Side-chain preferences of a nanobody modelled against a DUF1292 protein

The surface that the nanobody covered on its target, a DUF1292 domain-containing protein from Clostridiaceae, comprised a helix, parts of the neighbouring strands and two loops. Both loops carried acidic residues, while the helix and strands offered hydrophobic side chains interspersed with polar ones. All structures and binding effects described here were predicted by computation, and none was measured.

The target sequence, possibly one domain of the protein, was: METNRLISVINQKGEKVDLEFIDSIKVDGNEYVIAGPKDSNEAYAYKSMIKNGETVYLSIGEGEEFRKVLQKYNQH

The starting nanobody sequence was: QLQLVESGGGLVQAGGSLRLSCTASGSTYTMGWFRQGPGKEREFVAYINWDGSIIYYADSVKGRFTISRDNAKNTLYLQMNSLKSEDTAVYYCAASSRGGYVRFVWGKGTRVTVSS

Modelled complex:
Amino acid sequence: METNRLISVINQKGEKVDLEFIDSIKVDGNEYVIAGPKDSNEAYAYKSMIKNGETVYLSIGEGEEFRKVLQKYNQH
Amino acid sequence: QLQLVESGGGLVQAGGSLRLSCTASGSTYTMGWFRQGPGKEREFVAYINWDGSIIYYADSVKGRFTISRDNAKNTLYLQMNSLKSEDTAVYYCAASSRGGYVRFVWGKGTRVTVSS
């Protein structure tokens, strides 16, 4: 078992959830992490932000920001 | 595994219309249309969420293309009007099976050729 990097994200209900880091991407100058539950094919995007000197990962909804991230992640 | 099958592509004269369909083998959440023109990278065309309350179009197709879905039939549509030669491409259906997923499942595509 090679990768077990867990990150704490804040889901759309405001709850902290630990997910396995998959990837990071940049879209329009913003950084997003791709993460999902351990031992799962699920992959979600969270916005990386600095709050009080600490990195936090926030959900991004299903609007234009999500569409751009979705498009970038699936581009090839 | 979710599977997507596009149909409705063909040869059409500039100014004409086509309607593309995409049938999913199971439940879908986020769906969209992408296209790849000759010598170009695949590009976004249109996006629709589960209930149709959130819809986005690429600037190049706004006012000419309409995305819609019929969840009872697991089918996504793209109505393409006022077609231009620049719309010539293979059109791909894309979908996720859960809200918030960023990994799409892709169809094989349907070819649209717009002649002048």

Residues were numbered sequentially along each chain, without an antibody numbering scheme. In the starting model, the binder's Phe34, Phe44, Tyr47 and Tyr56 lay along the target's helix and the loop leading into it. The binder's third hypervariable loop, from Arg98 onwards, ran from the target's Asn41 and Glu42 across to Tyr73 and Asn74 on the helix. Each variant was made from the best design so far and compared with it.

According to the modelling, R98K appeared to be neutral for binding. The binder's Arg98 had formed a salt bridge with Glu42 of the target, and lysine formed one as well. Either positive side chain therefore seemed able to serve this acidic loop residue. With nothing gained, the starting design was kept.

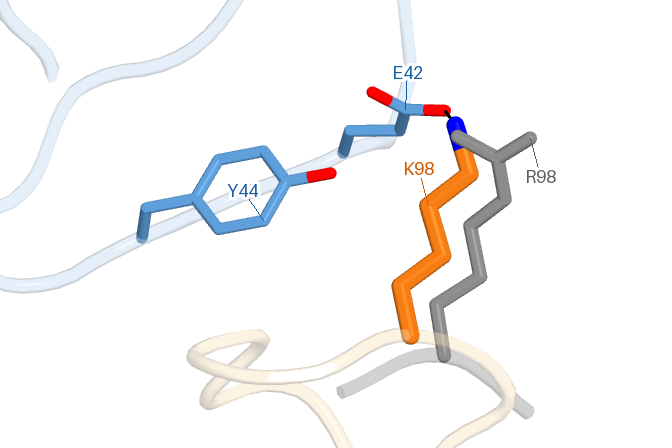
R98K beside target Glu42 and Tyr44, with the old side chain in gray, the new one in orange and the target's residues in blue. Dashes in these pictures mark polar contacts in a single prediction; the description keeps to bonds found in a majority of the models.

For the variant combining V102G and R103K, the predicted strength of binding shrank. The binder's Val102 had nestled among the target's Ile34, Ala43, Tyr44, Ala45, Leu70 and Tyr73, while its neighbour Arg103 had hydrogen-bonded to the backbone of target Asn41. The variant could not be placed reliably on the target. Glycine offers no side chain to bury and lysine lacks the guanidinium group of arginine, so either mutation could have been responsible, and neither was retained.

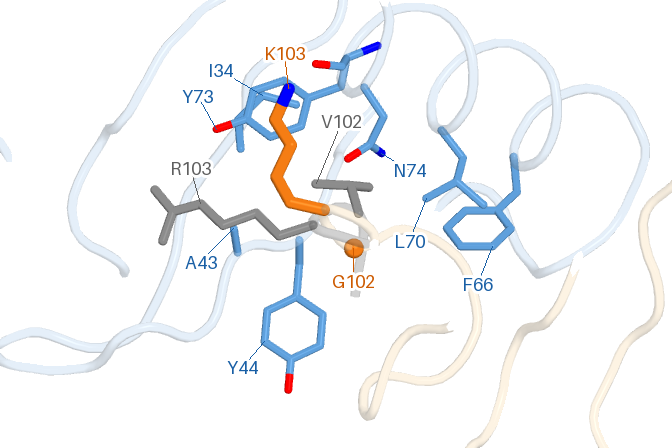
V102G and R103K laid onto the earlier design's pose, with target Ile34, Ala43, Tyr44, Phe66, Leu70, Tyr73 and Asn74.

With F104L, predicted binding went up. Like the phenylalanine before it, the binder's Leu104 rested against Leu70 and Asn74 of the target helix and hydrogen-bonded to Asn74 through its backbone. The difference appeared nearby, where the binder's Val102 now reached target Phe66. A smaller side chain that was still hydrophobic may have let the loop settle more closely. This variant became the best design so far.

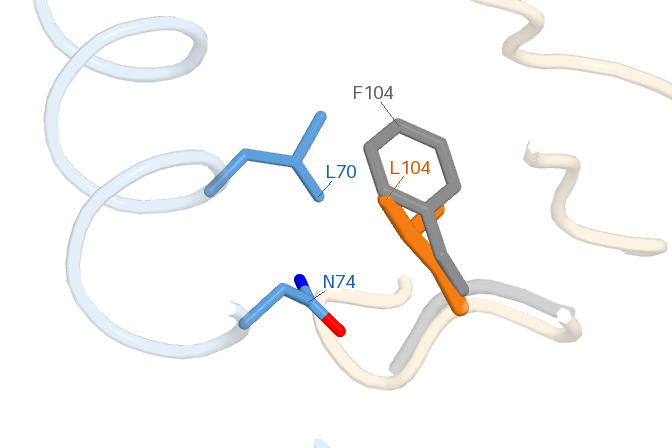
F104L with target Leu70 and Asn74.

For the variant with Y56R and R103W, computed affinity fell steeply relative to the best design so far. The binder's Tyr56 had lain against target Gly63, Glu64 and Arg67, with a hydrogen bond to the Glu64 backbone, and its Arg103 had hydrogen-bonded to target Asn41 and Tyr73. No dependable structure emerged for the new complex. Arginine at position 56 might have been repelled by the target's Arg67, and tryptophan might have disrupted the polar contacts at 103, but their effects could not be separated. Both were discarded.

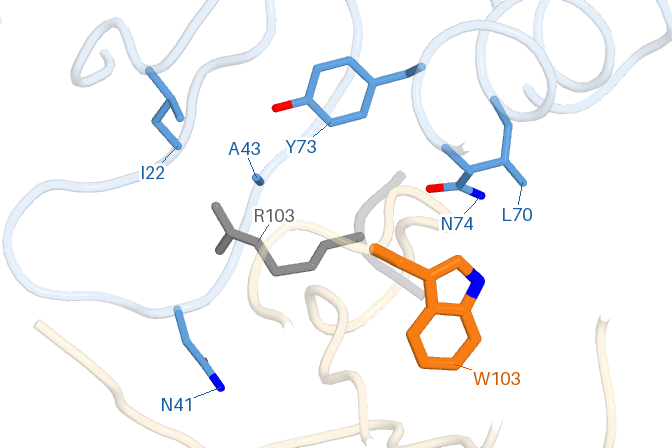
R103W with target Ile22, Asn41, Ala43, Leu70, Tyr73 and Asn74.

Carrying Y29T and L104I, the nanobody was predicted to be a weaker binder than the best design so far. Its Tyr29 had made no consistent contact with the target, whereas Leu104 had sat against target Leu70 and Asn74. The variant's placement was uncertain, so the contacts gave no explanation. Isoleucine branches nearer the backbone and may have fitted less well, or Tyr29 may have supported the binder's own loops. The pair was set aside.

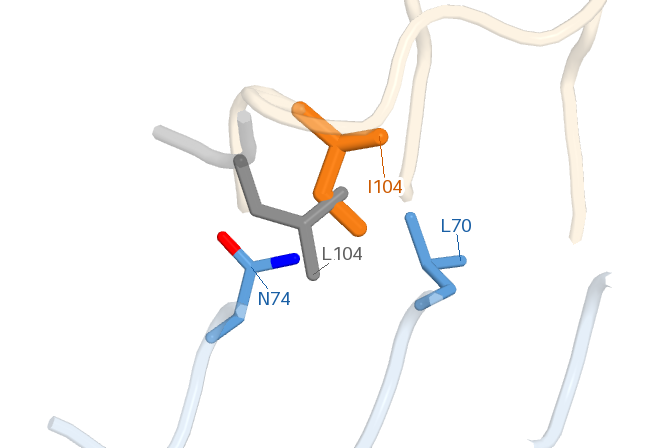
L104I with target Leu70 and Asn74.

In the predictions, R103F appeared to compromise binding severely. The binder's Arg103 had touched target Ala43 and made hydrogen bonds to Asn41 and Tyr73, which a phenylalanine side chain could not reproduce. Although the new complex was too uncertain to interpret, this single mutation suggested that the position needed more than hydrophobic bulk. Arginine stayed.

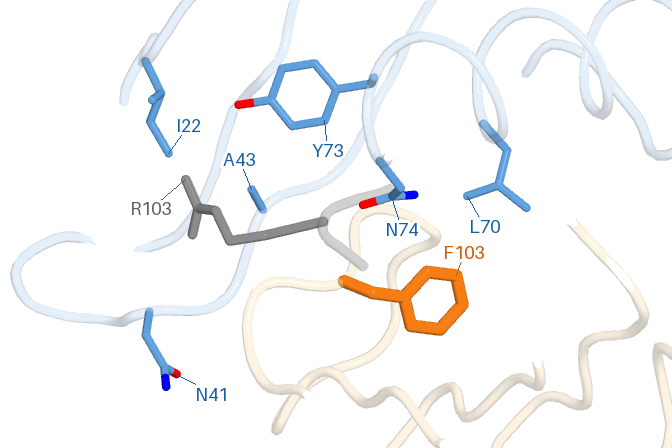
R103F with target Ile22, Asn41, Ala43, Leu70, Tyr73 and Asn74.

For the R98F variant, the modelled strength of binding diminished. The salt bridge to target Glu42 disappeared, and phenylalanine found no lasting contact in its place. Since lysine had been tolerated, positive charge was probably what mattered at this position. The mutation was not kept.

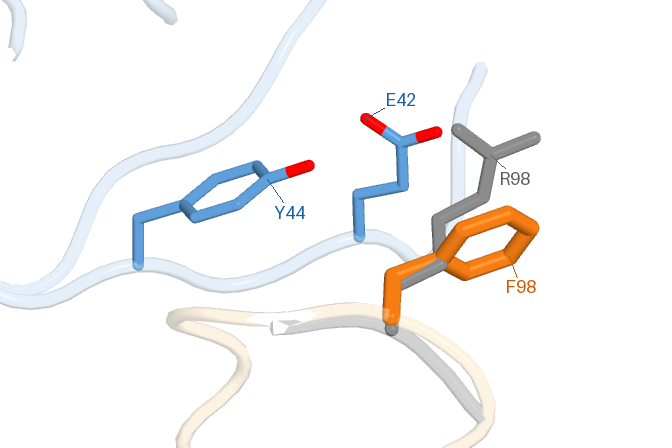
R98F with target Glu42 and Tyr44.

In the case of Y101N, computed binding went up. The binder's Tyr101 had leaned on target Glu42 and Tyr44 and hydrogen-bonded to Glu42. Asparagine kept both neighbours but bonded instead to the backbone of target Ala43, a role that plausibly suited its short amide side chain. Nearby, the binder's Arg103 gained packing against target Asn41, and its Val102 lost contact with Tyr44. Y101N was carried forward alongside F104L.

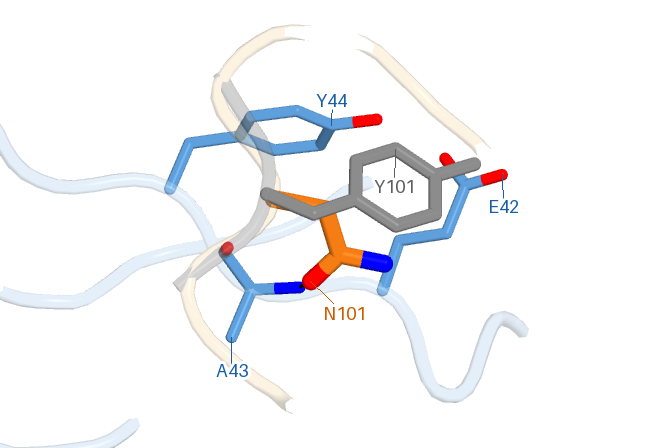
Y101N with target Glu42, Ala43 and Tyr44.

For the R103L variant, predicted affinity fell far below that of the best design so far. The binder's Arg103 had lain against target Asn41 and Ala43 and hydrogen-bonded to the Asn41 backbone, whereas the leucine variant had no well-defined binding mode. An aliphatic replacement thus fared as poorly as an aromatic one, pointing again to the long reach and charged, hydrogen-bonding tip of arginine. Leucine was rejected.

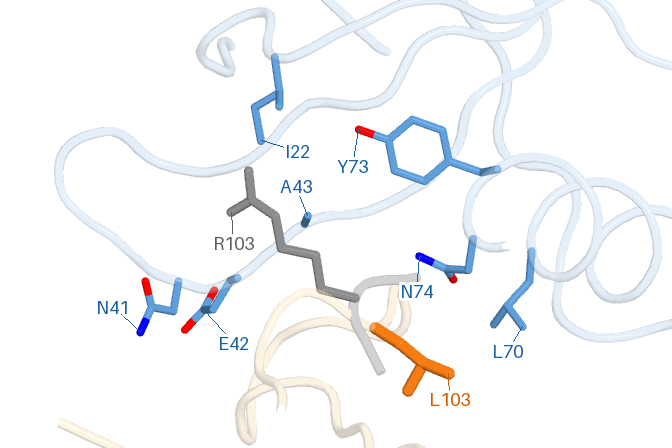
R103L with target Ile22, Asn41, Glu42, Ala43, Leu70, Tyr73 and Asn74.

Carrying N101F, the nanobody was expected to bind much more weakly than the best design so far. Phenylalanine could not supply the side-chain hydrogen bond that Asn101 had made to the backbone of target Ala43, and the modelling yielded no trustworthy arrangement of the complex. A large ring without any polar group was presumably a poor match for this stretch of target backbone. Asparagine remained.

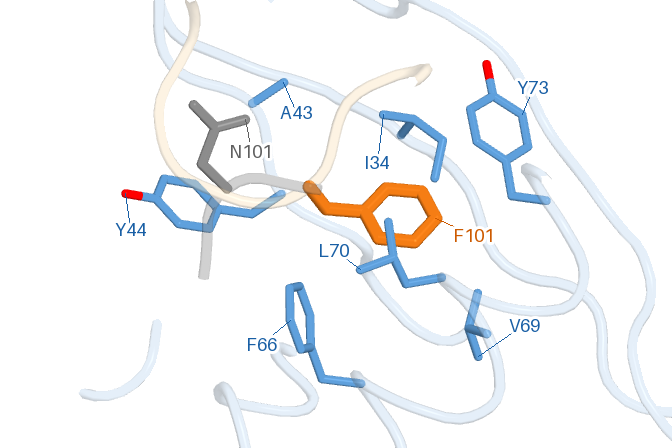
N101F with target Ile34, Ala43, Tyr44, Phe66, Val69, Leu70 and Tyr73.

By the calculations, V102P appeared to impair binding greatly. Proline still occupied the hydrophobic patch, touching target Tyr44, Ala45, Phe66, Leu70 and Tyr73, and kept the backbone hydrogen bond to Asn74. However, it has no amide hydrogen, and the backbone-to-backbone hydrogen bond with target Ala43 was gone. Packing also shifted around the binder's Arg98, Asn101 and Arg103. The missing bond was the likeliest cause, suggesting that filling the patch was not sufficient. Valine was retained.

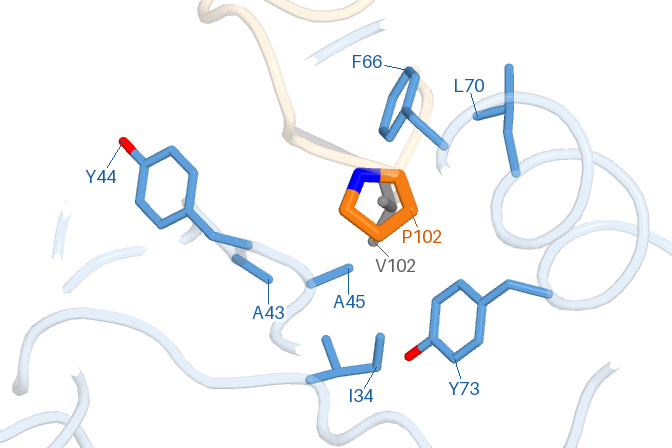
V102P with target Ile34, Ala43, Tyr44, Ala45, Phe66, Leu70 and Tyr73.

For the variant combining S96N and G99N, the predicted strength of binding grew. The binder's Ser96 had lacked a regular partner on the target, and Asn96 only grazed Phe66. Position 99 brushed target Tyr44 and Glu62 both before and after, while the binder's Val102 lost its contact with Phe66. These changes did not account for the gain. Replacing a flexible glycine might have steadied the loop, but neither mutation was tested alone. Both entered the best design so far.

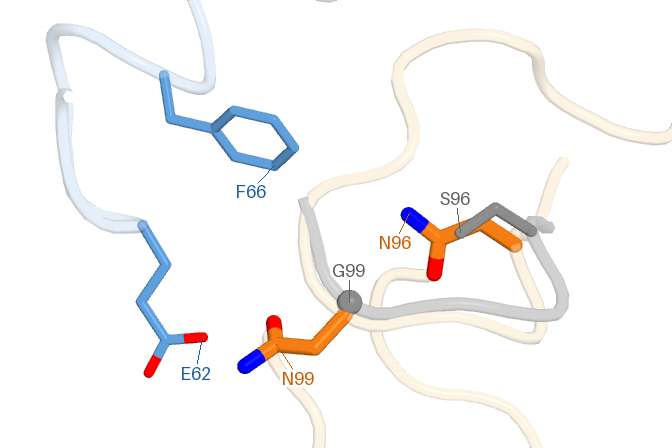
S96N and G99N with target Glu62 and Phe66.

With L104N, modelled binding went down sharply. The binder's Leu104 had covered target Leu70 and Asn74, and the asparagine variant could not be positioned with any certainty. Because asparagine is close to leucine in shape but polar, the result suggested a need for a hydrophobic partner opposite Leu70. Leucine was kept.

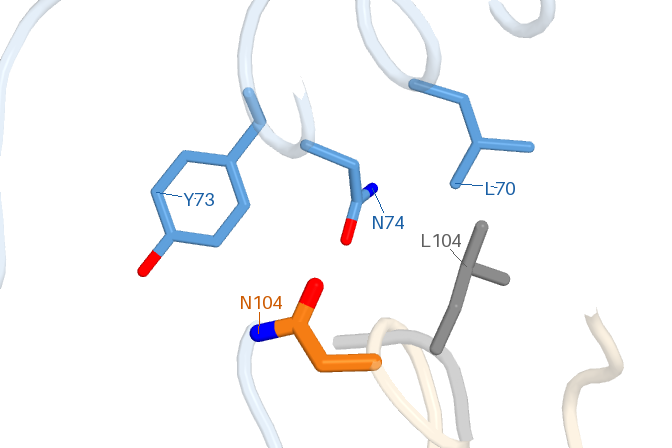
L104N laid onto the earlier design's pose, with target Leu70, Tyr73 and Asn74.

For the N101Y variant, which restored the starting residue, computed affinity fell relative to the best design so far. Tyrosine spread across target Asn41, Glu42, Ala43 and Tyr44, and hydrogen-bonded to the backbone of Asn41 instead of Ala43. The binder's Val102 gained packing on target Tyr44 and Ala45, but its Arg103 and Trp106 lost packing on Asn41 and Asn74, respectively. The broader footprint apparently did not compensate, in agreement with the earlier comparison of these two residues, and Asn101 stayed.

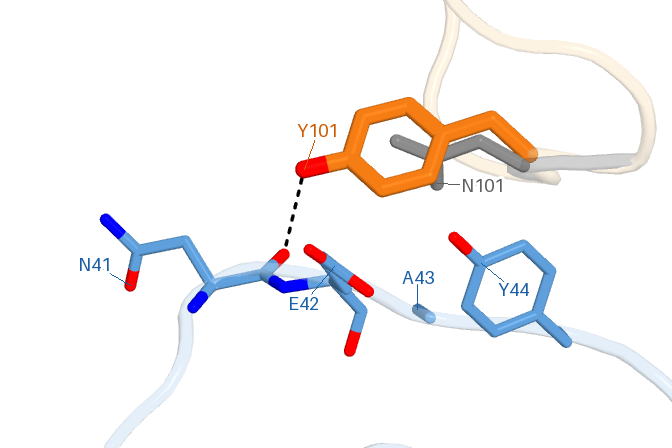
N101Y with target Asn41, Glu42, Ala43 and Tyr44.

Carrying V102K, the nanobody was predicted to be a far weaker binder than the best design so far. Valine had sat against target Ala43, Leu70 and Tyr73, and no credible complex was obtained with lysine. A long, charged side chain would probably have been costly to bury in such nonpolar surroundings. The variant was dropped.

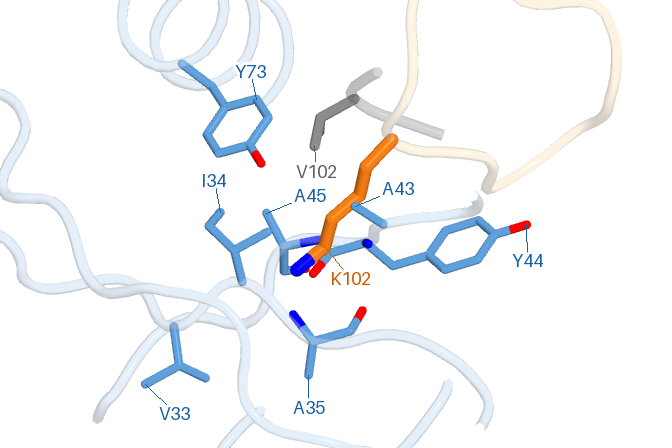
V102K laid onto the earlier design's pose, with target Val33, Ile34, Ala35, Ala43, Tyr44, Ala45 and Tyr73.

According to the modelling, V102A appeared to compromise binding heavily. Alanine could in principle have preserved valine's backbone hydrogen bonds to target Ala43 and Asn74, but its methyl group offered much less surface to Leu70 and Tyr73. Its actual contacts could not be established. Taken with the proline result, this suggested that the position required both hydrophobic volume and a free backbone amide. Valine again remained.

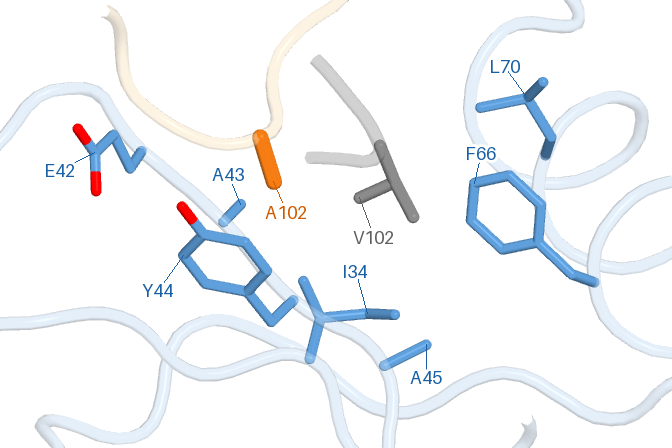
V102A with target Ile34, Glu42, Ala43, Tyr44, Ala45, Phe66 and Leu70.

For the N101L variant, the computed strength of binding declined. Leucine touched target Glu42, Ala43 and Tyr44, and the binder's Val102 gained contacts with Ile34, Tyr44 and Phe66, but the hydrogen bond from position 101 to the Ala43 backbone was lost. As leucine is of roughly similar size, the advantage of asparagine seemed to lie in its amide group as well as its compactness. The mutation was not adopted.

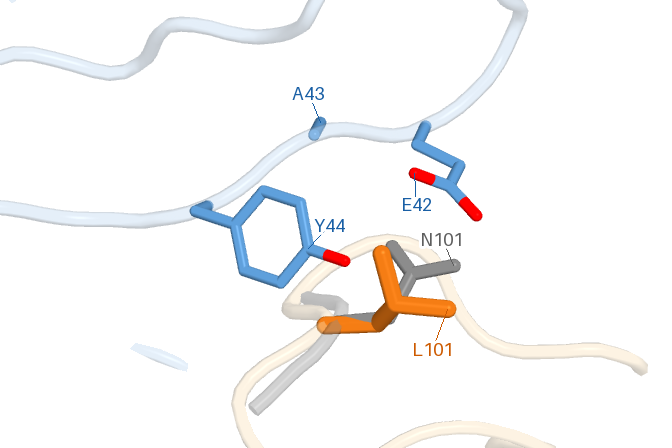
N101L with target Glu42, Ala43 and Tyr44.

In the case of T30A, predicted binding went up. This position, in the binder's first hypervariable loop, only skimmed target Phe66 and Leu70 with either side chain. Elsewhere, the binder's Phe34, Ile54 and Asn99 gained contacts with target Asn74, Gly63 and Glu62, respectively. Its Phe44 parted from target Arg67, and its Tyr47 lost both the contact with Phe66 and the hydrogen bond to the Glu62 backbone. The smaller residue may have allowed the nanobody to sit a little differently, although these exchanges gave no clear explanation. T30A was kept.

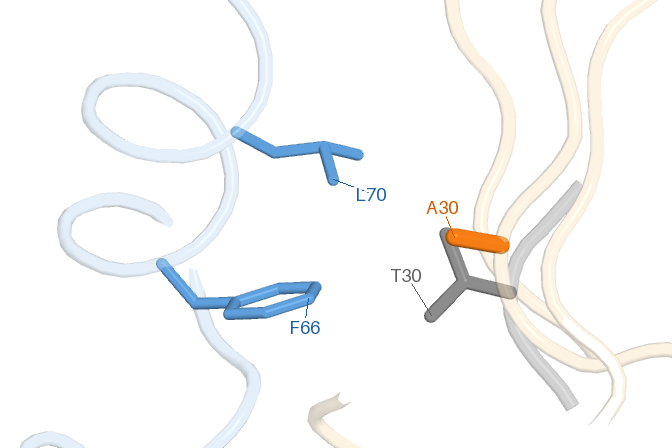
T30A with target Phe66 and Leu70.

The best design overall thus carried T30A, S96N, G99N, Y101N and F104L. It was predicted to bind far better than the starting nanobody, and its interface was modelled with confidence.

Its sequence was: QLQLVESGGGLVQAGGSLRLSCTASGSTYAMGWFRQGPGKEREFVAYINWDGSIIYYADSVKGRFTISRDNAKNTLYLQMNSLKSEDTAVYYCAANSRNGNVRLVWGKGTRVTVSS

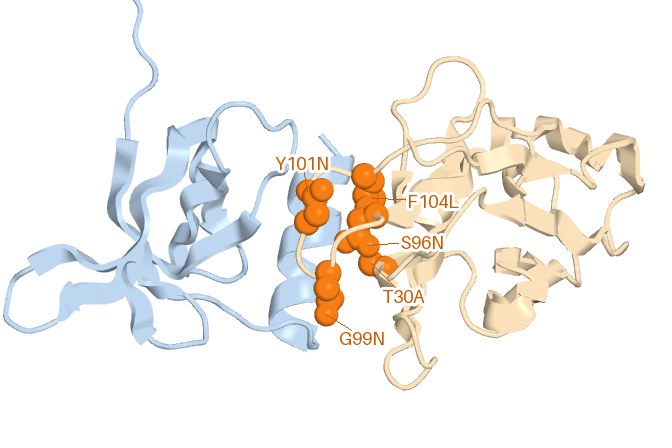
The whole final complex, with the target in pale blue, the binder in pale orange and the side chains that differ from the start as orange spheres.

Taken together, the predictions favored a binder anchored by residues 101 to 104. At position 101 they preferred asparagine, bonded to the backbone of target Ala43, over tyrosine, leucine and especially phenylalanine. At 102 they favored valine, which met the target's Ile34, Phe66, Leu70 and Tyr73 while pairing its backbone with Ala43. Position 103 did best with arginine reaching the backbone of target Asn41, and position 104 with leucine against Leu70 and Asn74. A positive charge at 98, from arginine or lysine, suited target Glu42.

Around this core, the binder's aromatic residues at 34, 44, 47, 56 and 106 covered the target helix, although none was varied alone. Alanine at 30 and the pair of asparagines at 96 and 99 were favored for reasons the contacts left unclear. The changes to avoid, on these predictions, were an uncharged ring at 98, bulky or nonpolar residues at 101, a smaller or charged side chain or proline at 102, hydrophobic replacements at 103, and a polar residue such as asparagine at 104.